Client: My target is Armadillo repeat-containing protein 1: MNSSTSTMSEEPDALSVVNQLRDLAADPLNRRAIVQDQGCLPGLILFMDHPNPPVVHSALLALRYLAECRANREKMKGELGMMLSLQNVIQNLGEIYVKRLC

My starting minibinder is: MLNKEEKEIFEVAKEILRFIIGDDNGEGRFYRADDKEEREEYLRKAFKRFKKRYEELKRNPENPIIFLFLKLIMDFLKPIF

This is the structural model for those sequences.
């Protein structure tokens, strides 16, 4: 019952959370339910705006797992944040690439 | 040069786009994502939709996997809000 000392030093960080989300999405049996829920996809999209690249990477892996289910693709396409955030991620990387050439 | 992880991020993002809009053969409508105000408005609405579902399932946890998914997100966001 009482591991409070360990709990204080084990505050969840974004990477630990998004890795668990990725693992939940990796199970094909979960993918449809995750996307059909009104809150899961919007919540997962929030991680794509995280400043830490490993967090963004794992969020994208989770989204790719969900999109591997063909039945999910239309709903994911219709979620405005999918396009807004994916385009933002790609644009940011393109800017980094160009900046490093100079 | 992008580092290895940045390259993987780029490739996974392109792969997702191919899955969800590839049936439009790339000539279809593309969202205009360069408006920061539109993204911020979306993010505020997305948080509200997420929080509403989390609180509904917290009261009536009918799907434990979905509740776990939402709870993980809420535990990360709670210190911020």
């Amino acid at each position: 019952m009482n591991s409070s000392t360990s709990t204080m030093s084990e505050e969840p960080d974004a990477l630990s959370v998004v890795n668990q989300l990725r693992d939940l999405a990796a199970d094909p049996l979960n993918r449809r339910a995750i996307v059909q829920d009104q809150g899961c996809l919007p919540g997962l999209i929030l991680f794509m705006d995280h400043p830490n690249p490993p967090v963004v990477h794992s969020a994208l892996l989770a989204l790719r797992y969900l999109a591997e289910c063909r039945a999910n693709r239309e709903k994911m396409k219709g979620e405005l944040g999918m396009m807004l955030s994916l385009q933002n991620v790609i644009q940011n990387l393109g800017e980094i690439y160009v900046k490093r050439l100079c | 040069m992008l580092n290895k992880e940045e390259k993987e991020i780029f490739e996974v993002a392109k792969e997702i786009l191919r899955f969800i809009i590839g049936d439009d053969n790339g000539e279809g409508r593309f969202y205009r994502a360069d408006d920061k105000e539109e993204r911020e408005e979306y993010l505020r609405k997305a948080f509200k939709r997420f929080k509403k579902r989390y609180e509904e399932l917290k009261r009536n946890p009918e799907n434990p996997i979905i509740f776990l998914f939402l709870k993980l997100i809420m535990d990360f966001l709670k210190p911020i809000f």

Where do they meet?

Consultant: Binder helix 1 lies along target H57, L60, R64, M83 and L93, helix 2 crosses P42, E79 and L84, and helix 3 covers L21, C40 and F47. Every structure and outcome here is computed, not measured. Swapped residues are the binder's, and the partners they touch are the target's.

Client: R39 forms a salt bridge with D49 and touches L84 and N88. Does predicted binding go down after R39H?

Consultant: No, it stays level. Histidine keeps L84 and N88 and hydrogen-bonds to S85, perhaps offsetting the lost bridge. The start remains the working design.

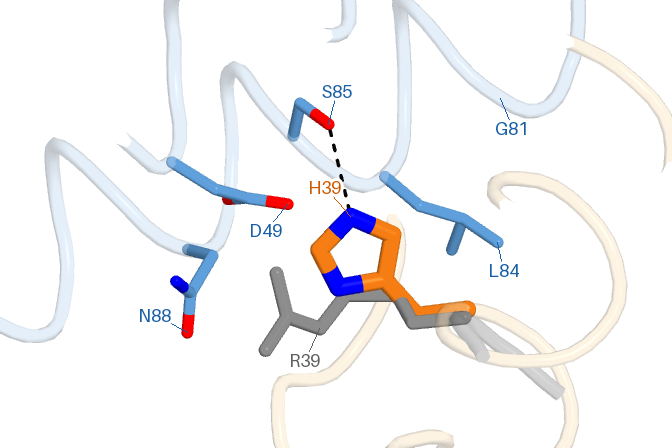
R39H near target D49, L84, S85 and N88, with the old side chain gray, the new one orange and target residues blue. In every panel, a dashed line is a polar contact in that particular model; only those that persist from model to model count as bonds in the text.

Client: E38 touches L84, while F69 sits among L21, L24, I34, C40 and L44. Which way does binding move with E38L+F69M?

Consultant: Downward, in the prediction. Both keep their partners, though binder Y42 loses its hydrogen bond to E79. Flexible methionine may fill that hydrophobic pocket less well than a ring, but either swap could be responsible.

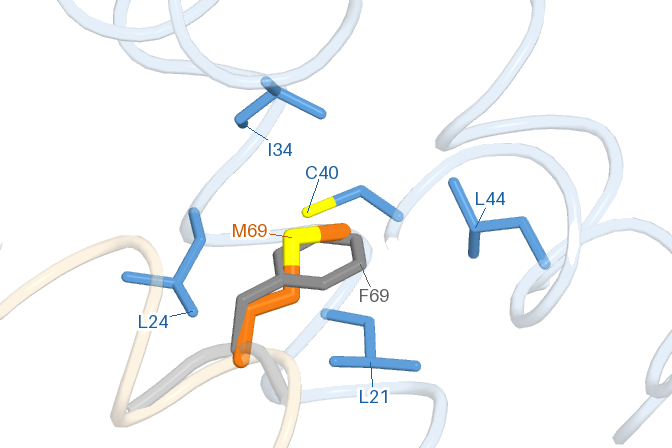
F69M among target L21, L24, I34, C40 and L44.

Client: F10 rests on I90 and L93. Y42 touches I45, L80 and G81 and hydrogen-bonds to E79. Would ordering F10Y+Y42T give me a better binder?

Consultant: No, an equivalent one is expected. Y10 keeps both partners, and the shorter T42 touches L80 and L84. The large ring at 42 seems dispensable in this pairing.

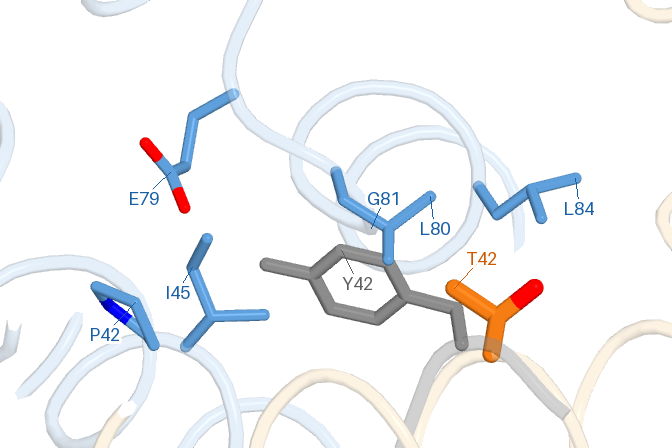
Y42T near target I45, E79, L80 and L84.

Client: E5 touches P54 and hydrogen-bonds to H57, and L72 lies against Q20 and L21. Is E5F+L72T stronger than the working design?

Consultant: No, it is predicted to be weaker. F5 adds P53 but cannot make that hydrogen bond, while T72 trades Q20 for V17. Either the lost bond or the smaller, more polar side chain at 72 could explain it.

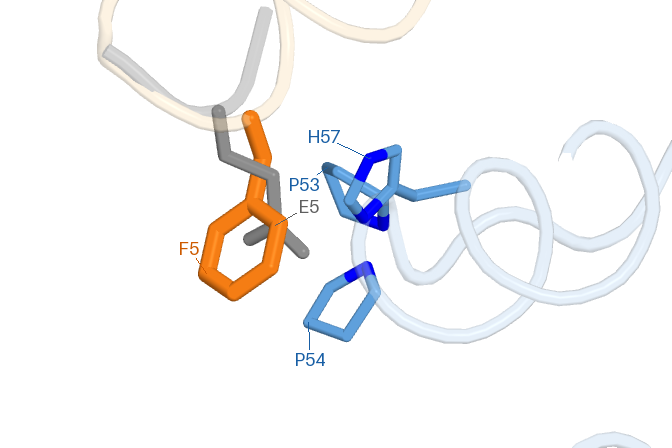
E5F beside target P53, P54 and H57.

Client: I9 nestles among P53, H57, L60 and L93. Will the target be bound less tightly after I9A?

Consultant: Yes, less tightly, as modelled. Alanine reaches only H57, probably leaving a hollow where isoleucine covers hydrophobic surface.

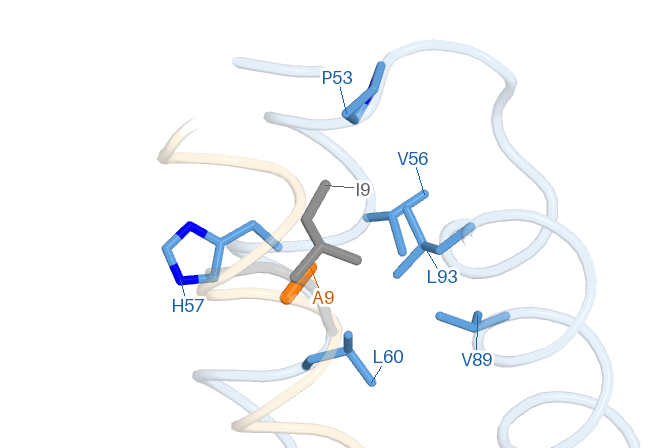
I9A with target P53, H57, L60 and L93.

Client: L70, in helix 3, lies over G39 and C40. Does binding drop with L70P?

Consultant: Yes, the predicted drop is large. Proline makes no lasting contact, and binder I66 loses A33 and I34. Lacking a backbone NH, proline probably distorts the helix.

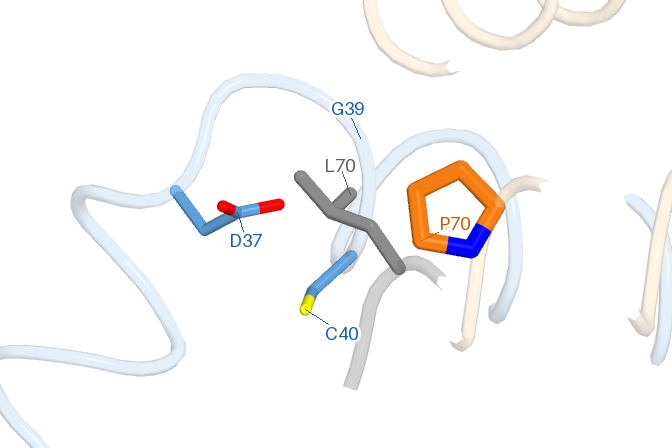
L70P near target D37, G39 and C40.

Client: R49 rests on P42 and forms a salt bridge with E79, and L70 covers G39 and C40. Where does R49K+L70F take binding?

Consultant: Far downward, by prediction. Lysine keeps the charge yet loses both partners, only grazing Q38. F70 keeps its partners and adds D37. The lost bridge is a plausible cause, though crowding by the ring could contribute.

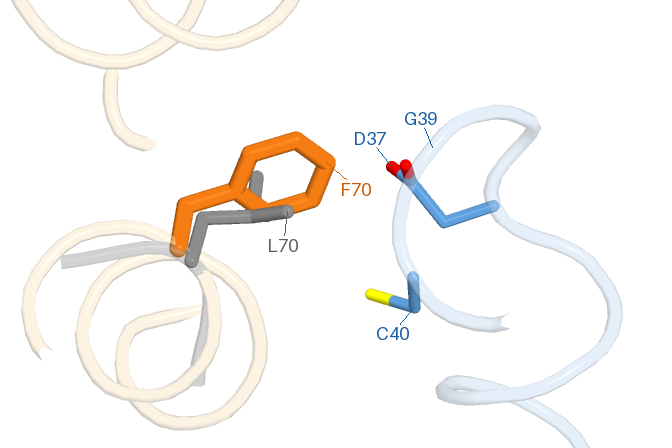
L70F against target D37, G39 and C40.

Client: F19 touches R64, A67, E68 and R73. Would F19I be a better binder to order?

Consultant: No, the prediction is equivalent. Isoleucine retains only A67 and R73, so the ring's reach to the charged R64 and E68 apparently adds little.

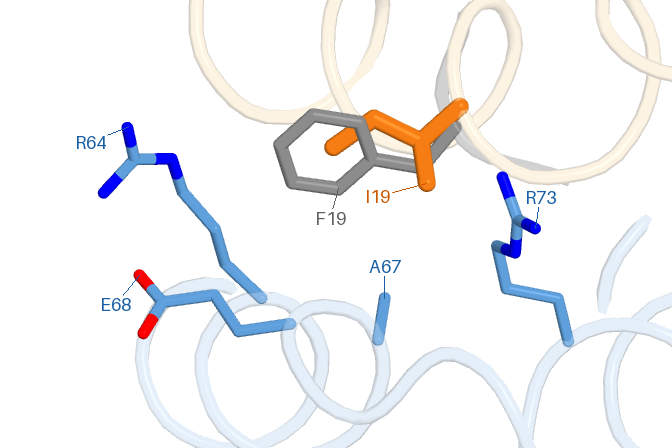
F19I with target R64, A67, E68 and R73.

Client: I21 touches just M83, and R39 has D49, L84 and N88. Is I21F+R39H stronger than the working design?

Consultant: Yes, it is predicted to be stronger, and it becomes the working design. F21 spans K77, M82 and M83, and H39 again bonds to S85. Since R39H alone is level, the gain probably comes from the ring covering the methionines and lysine's hydrocarbon stem.

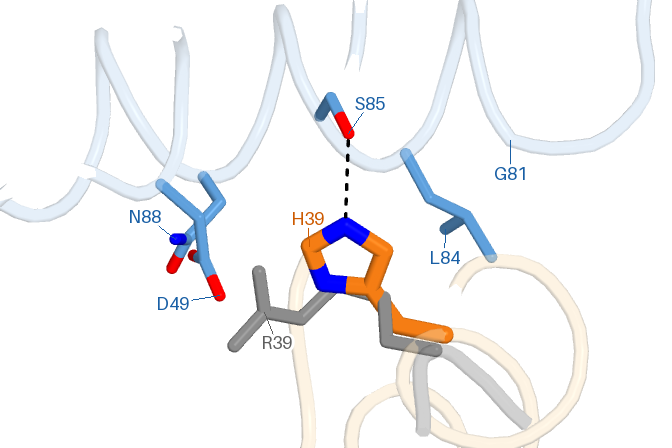
R39H with target D49, L84, S85 and N88.

Client: Loop residue R29 skims Q91, while F76 lies against A14, V17, F47 and H50. Is the target held less tightly after R29H+F76D?

Consultant: Yes, much less tightly in the prediction. H29 touches Q87, and D76 keeps only H50, through a hydrogen bond. I suspect the charge replacing a ring on a hydrophobic patch, although the swaps aren't separated.

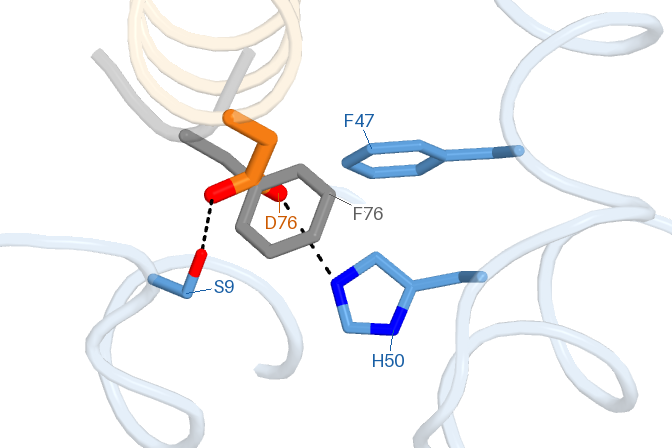
F76D near target F47 and H50, with the old binder laid onto the new pose.

Client: In the working design, F30 only brushes Q91. Does binding fall with F30W?

Consultant: Yes, computed binding falls. Tryptophan finds no stable partner, and binder G26 loses its backbone hydrogen bond to Q87. The bulkier ring may unsettle the loop.

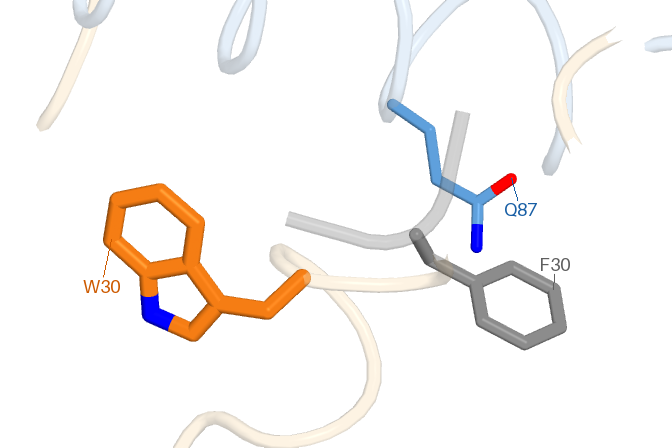
F30W near target Q87.

Client: F10 still rests on I90 and L93. Which direction does binding move with F10Y alone?

Consultant: Nowhere; the prediction stays flat. The ring keeps both partners, and its added hydroxyl seems to be simply tolerated.

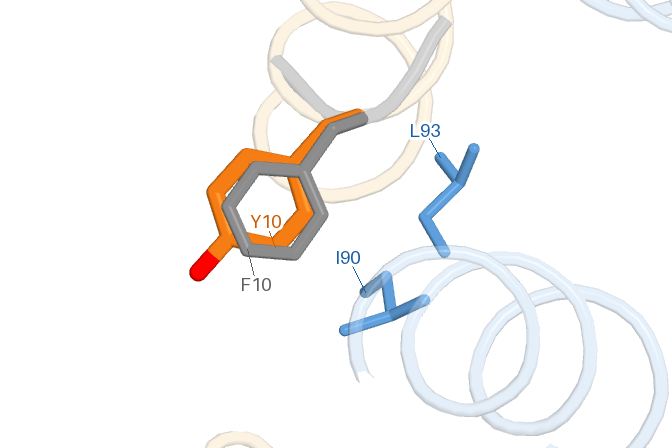
F10Y against target I90 and L93.

Client: R49 still has P42 and its bridge to E79. Would ordering R49H improve on what I have?

Consultant: No, expect a far worse binder. Histidine, like lysine, loses both partners and scarcely reaches Q38. This single swap suggests the site needs arginine's reach and broad charged tip.

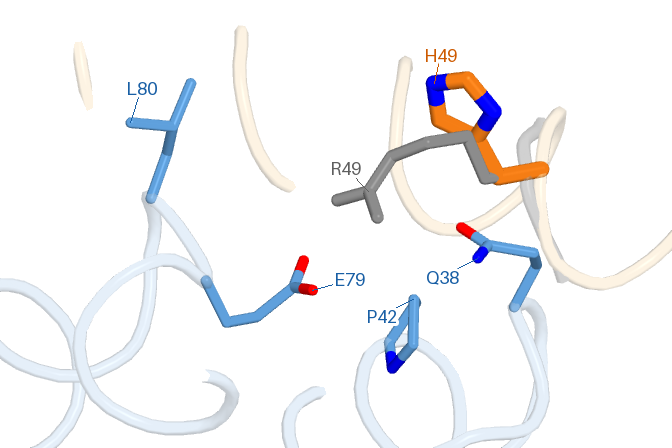
R49H with target Q38, P42, E79 and L80.

Client: F30 grazes Q91, and L72 touches Q20 and L21. Is F30M+L72F a stronger binder?

Consultant: No, it is modelled as far weaker. M30 still grazes Q91, while F72 adds L24 and binder L68 loses it. The ring may crowd its neighbour, but the contacts hardly explain so large a loss.

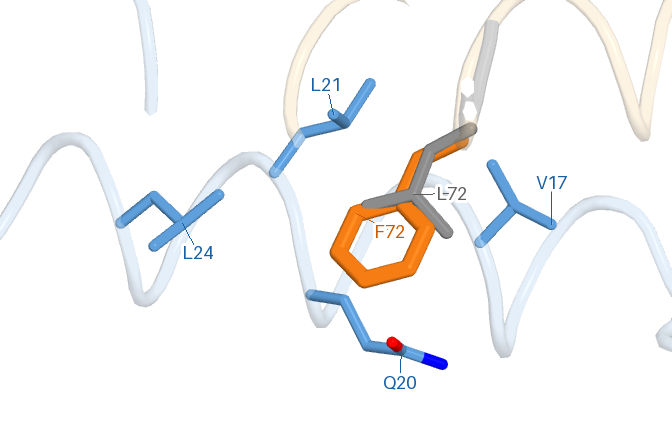
L72F with target Q20, L21 and L24.

Client: With F30 skimming Q91 and L70 over G39 and C40, does F30L+L70S loosen the hold?

Consultant: No, the predicted hold is equally tight. L30 skims Q91 too, and S70 only brushes D37 and C40. Leucine's contacts at 70 look expendable, which fits proline doing its harm through the backbone.

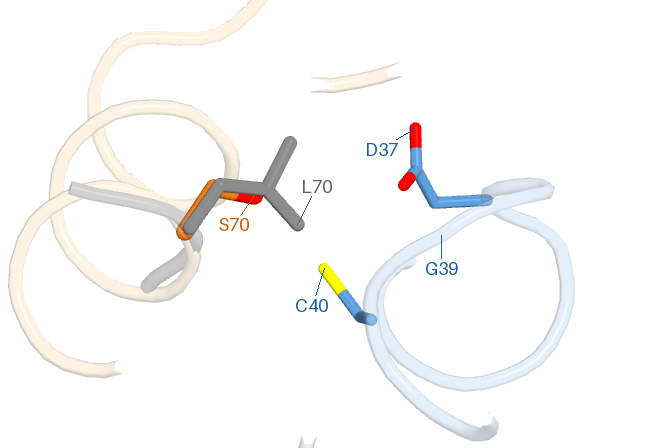
L70S near target D37, G39 and C40.

Client: Loop residue D34 has no lasting partner. Does binding go down after D34V?

Consultant: No, predicted binding goes up, and this becomes the working design. Valine lies against Q87 and N88, and its backbone hydrogen-bonds to Q91. An uncharged side chain probably sheds water more easily, letting the loop settle onto the target.

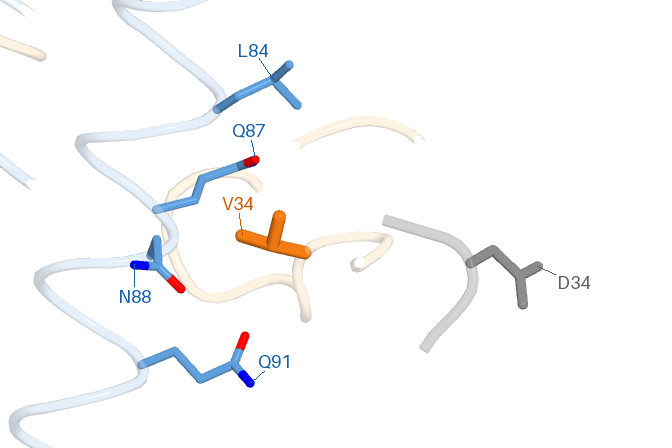
D34V with target Q87, N88 and Q91, with the old binder laid onto the new pose.

Client: L43 touches L46 and D49, and L68 touches L24. Which way does L43R+L68M move binding?

Consultant: Neither way, as computed. M68 keeps L24, and R43 adds a salt bridge to D49, but binder H39 loses its bond to S85. The polar gain and loss may cancel.

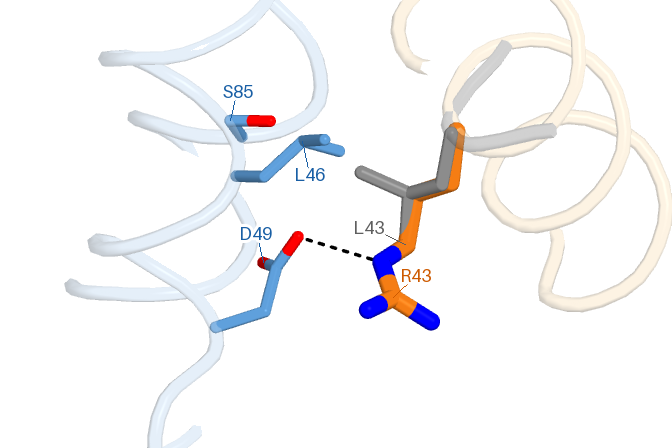
L43R with target L46, D49 and S85.

Client: Starting again from L43 on L46 and D49, would L43F be a better order?

Consultant: No, it is expected to be equivalent. The ring keeps L46 and exchanges D49 for I45. This position seems to accept varied long or bulky side chains.

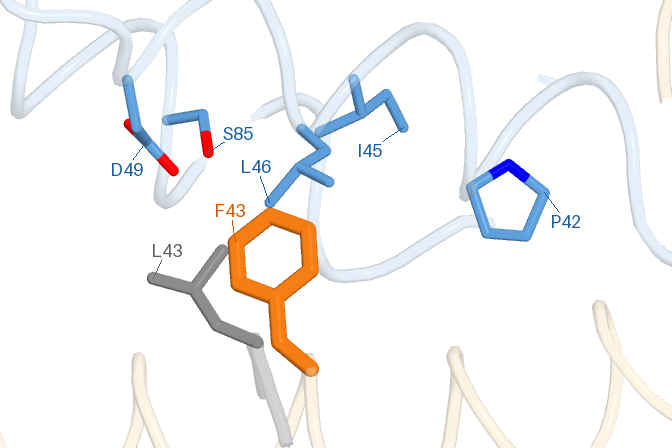
L43F with target I45, L46 and D49.

Client: L17 touches M83 and L86, and F21 spans K77, M82 and M83. Is L17V+F21N stronger than the working design?

Consultant: No, weaker by prediction. V17 keeps both partners, while N21 hydrogen-bonds to K77 and keeps M83 but loses M82. Both swaps shrink the hydrophobic cover here, so either may contribute.

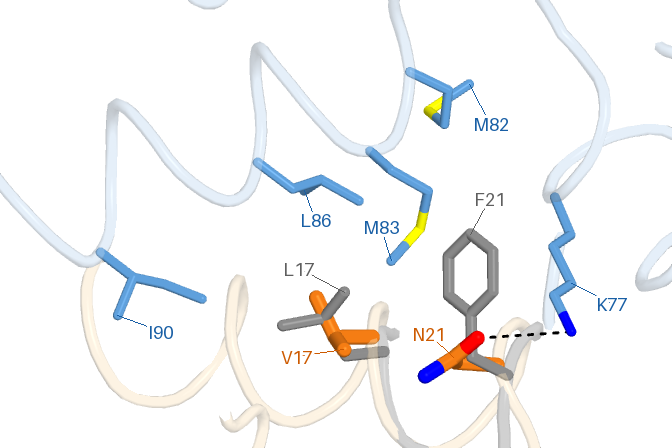
L17V+F21N near target K77, M82, M83 and L86.

Client: Which design comes out best overall?

Consultant: The one carrying I21F+D34V+R39H, predicted to bind better than the start: MLNKEEKEIFEVAKEILRFIFGDDNGEGRFYRAVDKEEHEEYLRKAFKRFKKRYEELKRNPENPIIFLFLKLIMDFLKPIF

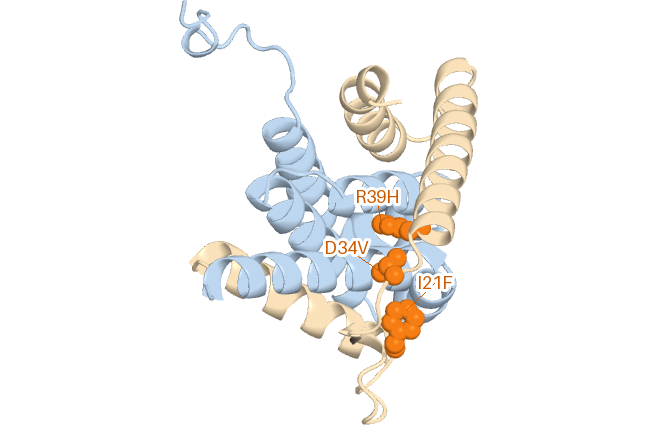
The final complex, with the target pale blue, the binder pale orange and side chains that differ from the start as orange spheres.

Client: So what does this target want from a binder?

Consultant: The predictions favor a substantial hydrophobic side chain at binder 9 against target L60 and L93, arginine at 49 facing E79, and valine at 34 beside Q87 and N88. They also appear to favor phenylalanine at 21 over M82 and M83. On evidence from paired swaps only, keep binder E5 by H57, and F69, L72 and F76 on the hydrophobic surface around L21 and F47.

Binder positions 10, 19, 39 and 43 have more latitude, and extra contacts or salt bridges don't guarantee a gain. The predictions argue against alanine at 9, tryptophan at 30, histidine at 49 and proline at 70, and probably against lysine at 49 or a negative charge at 76.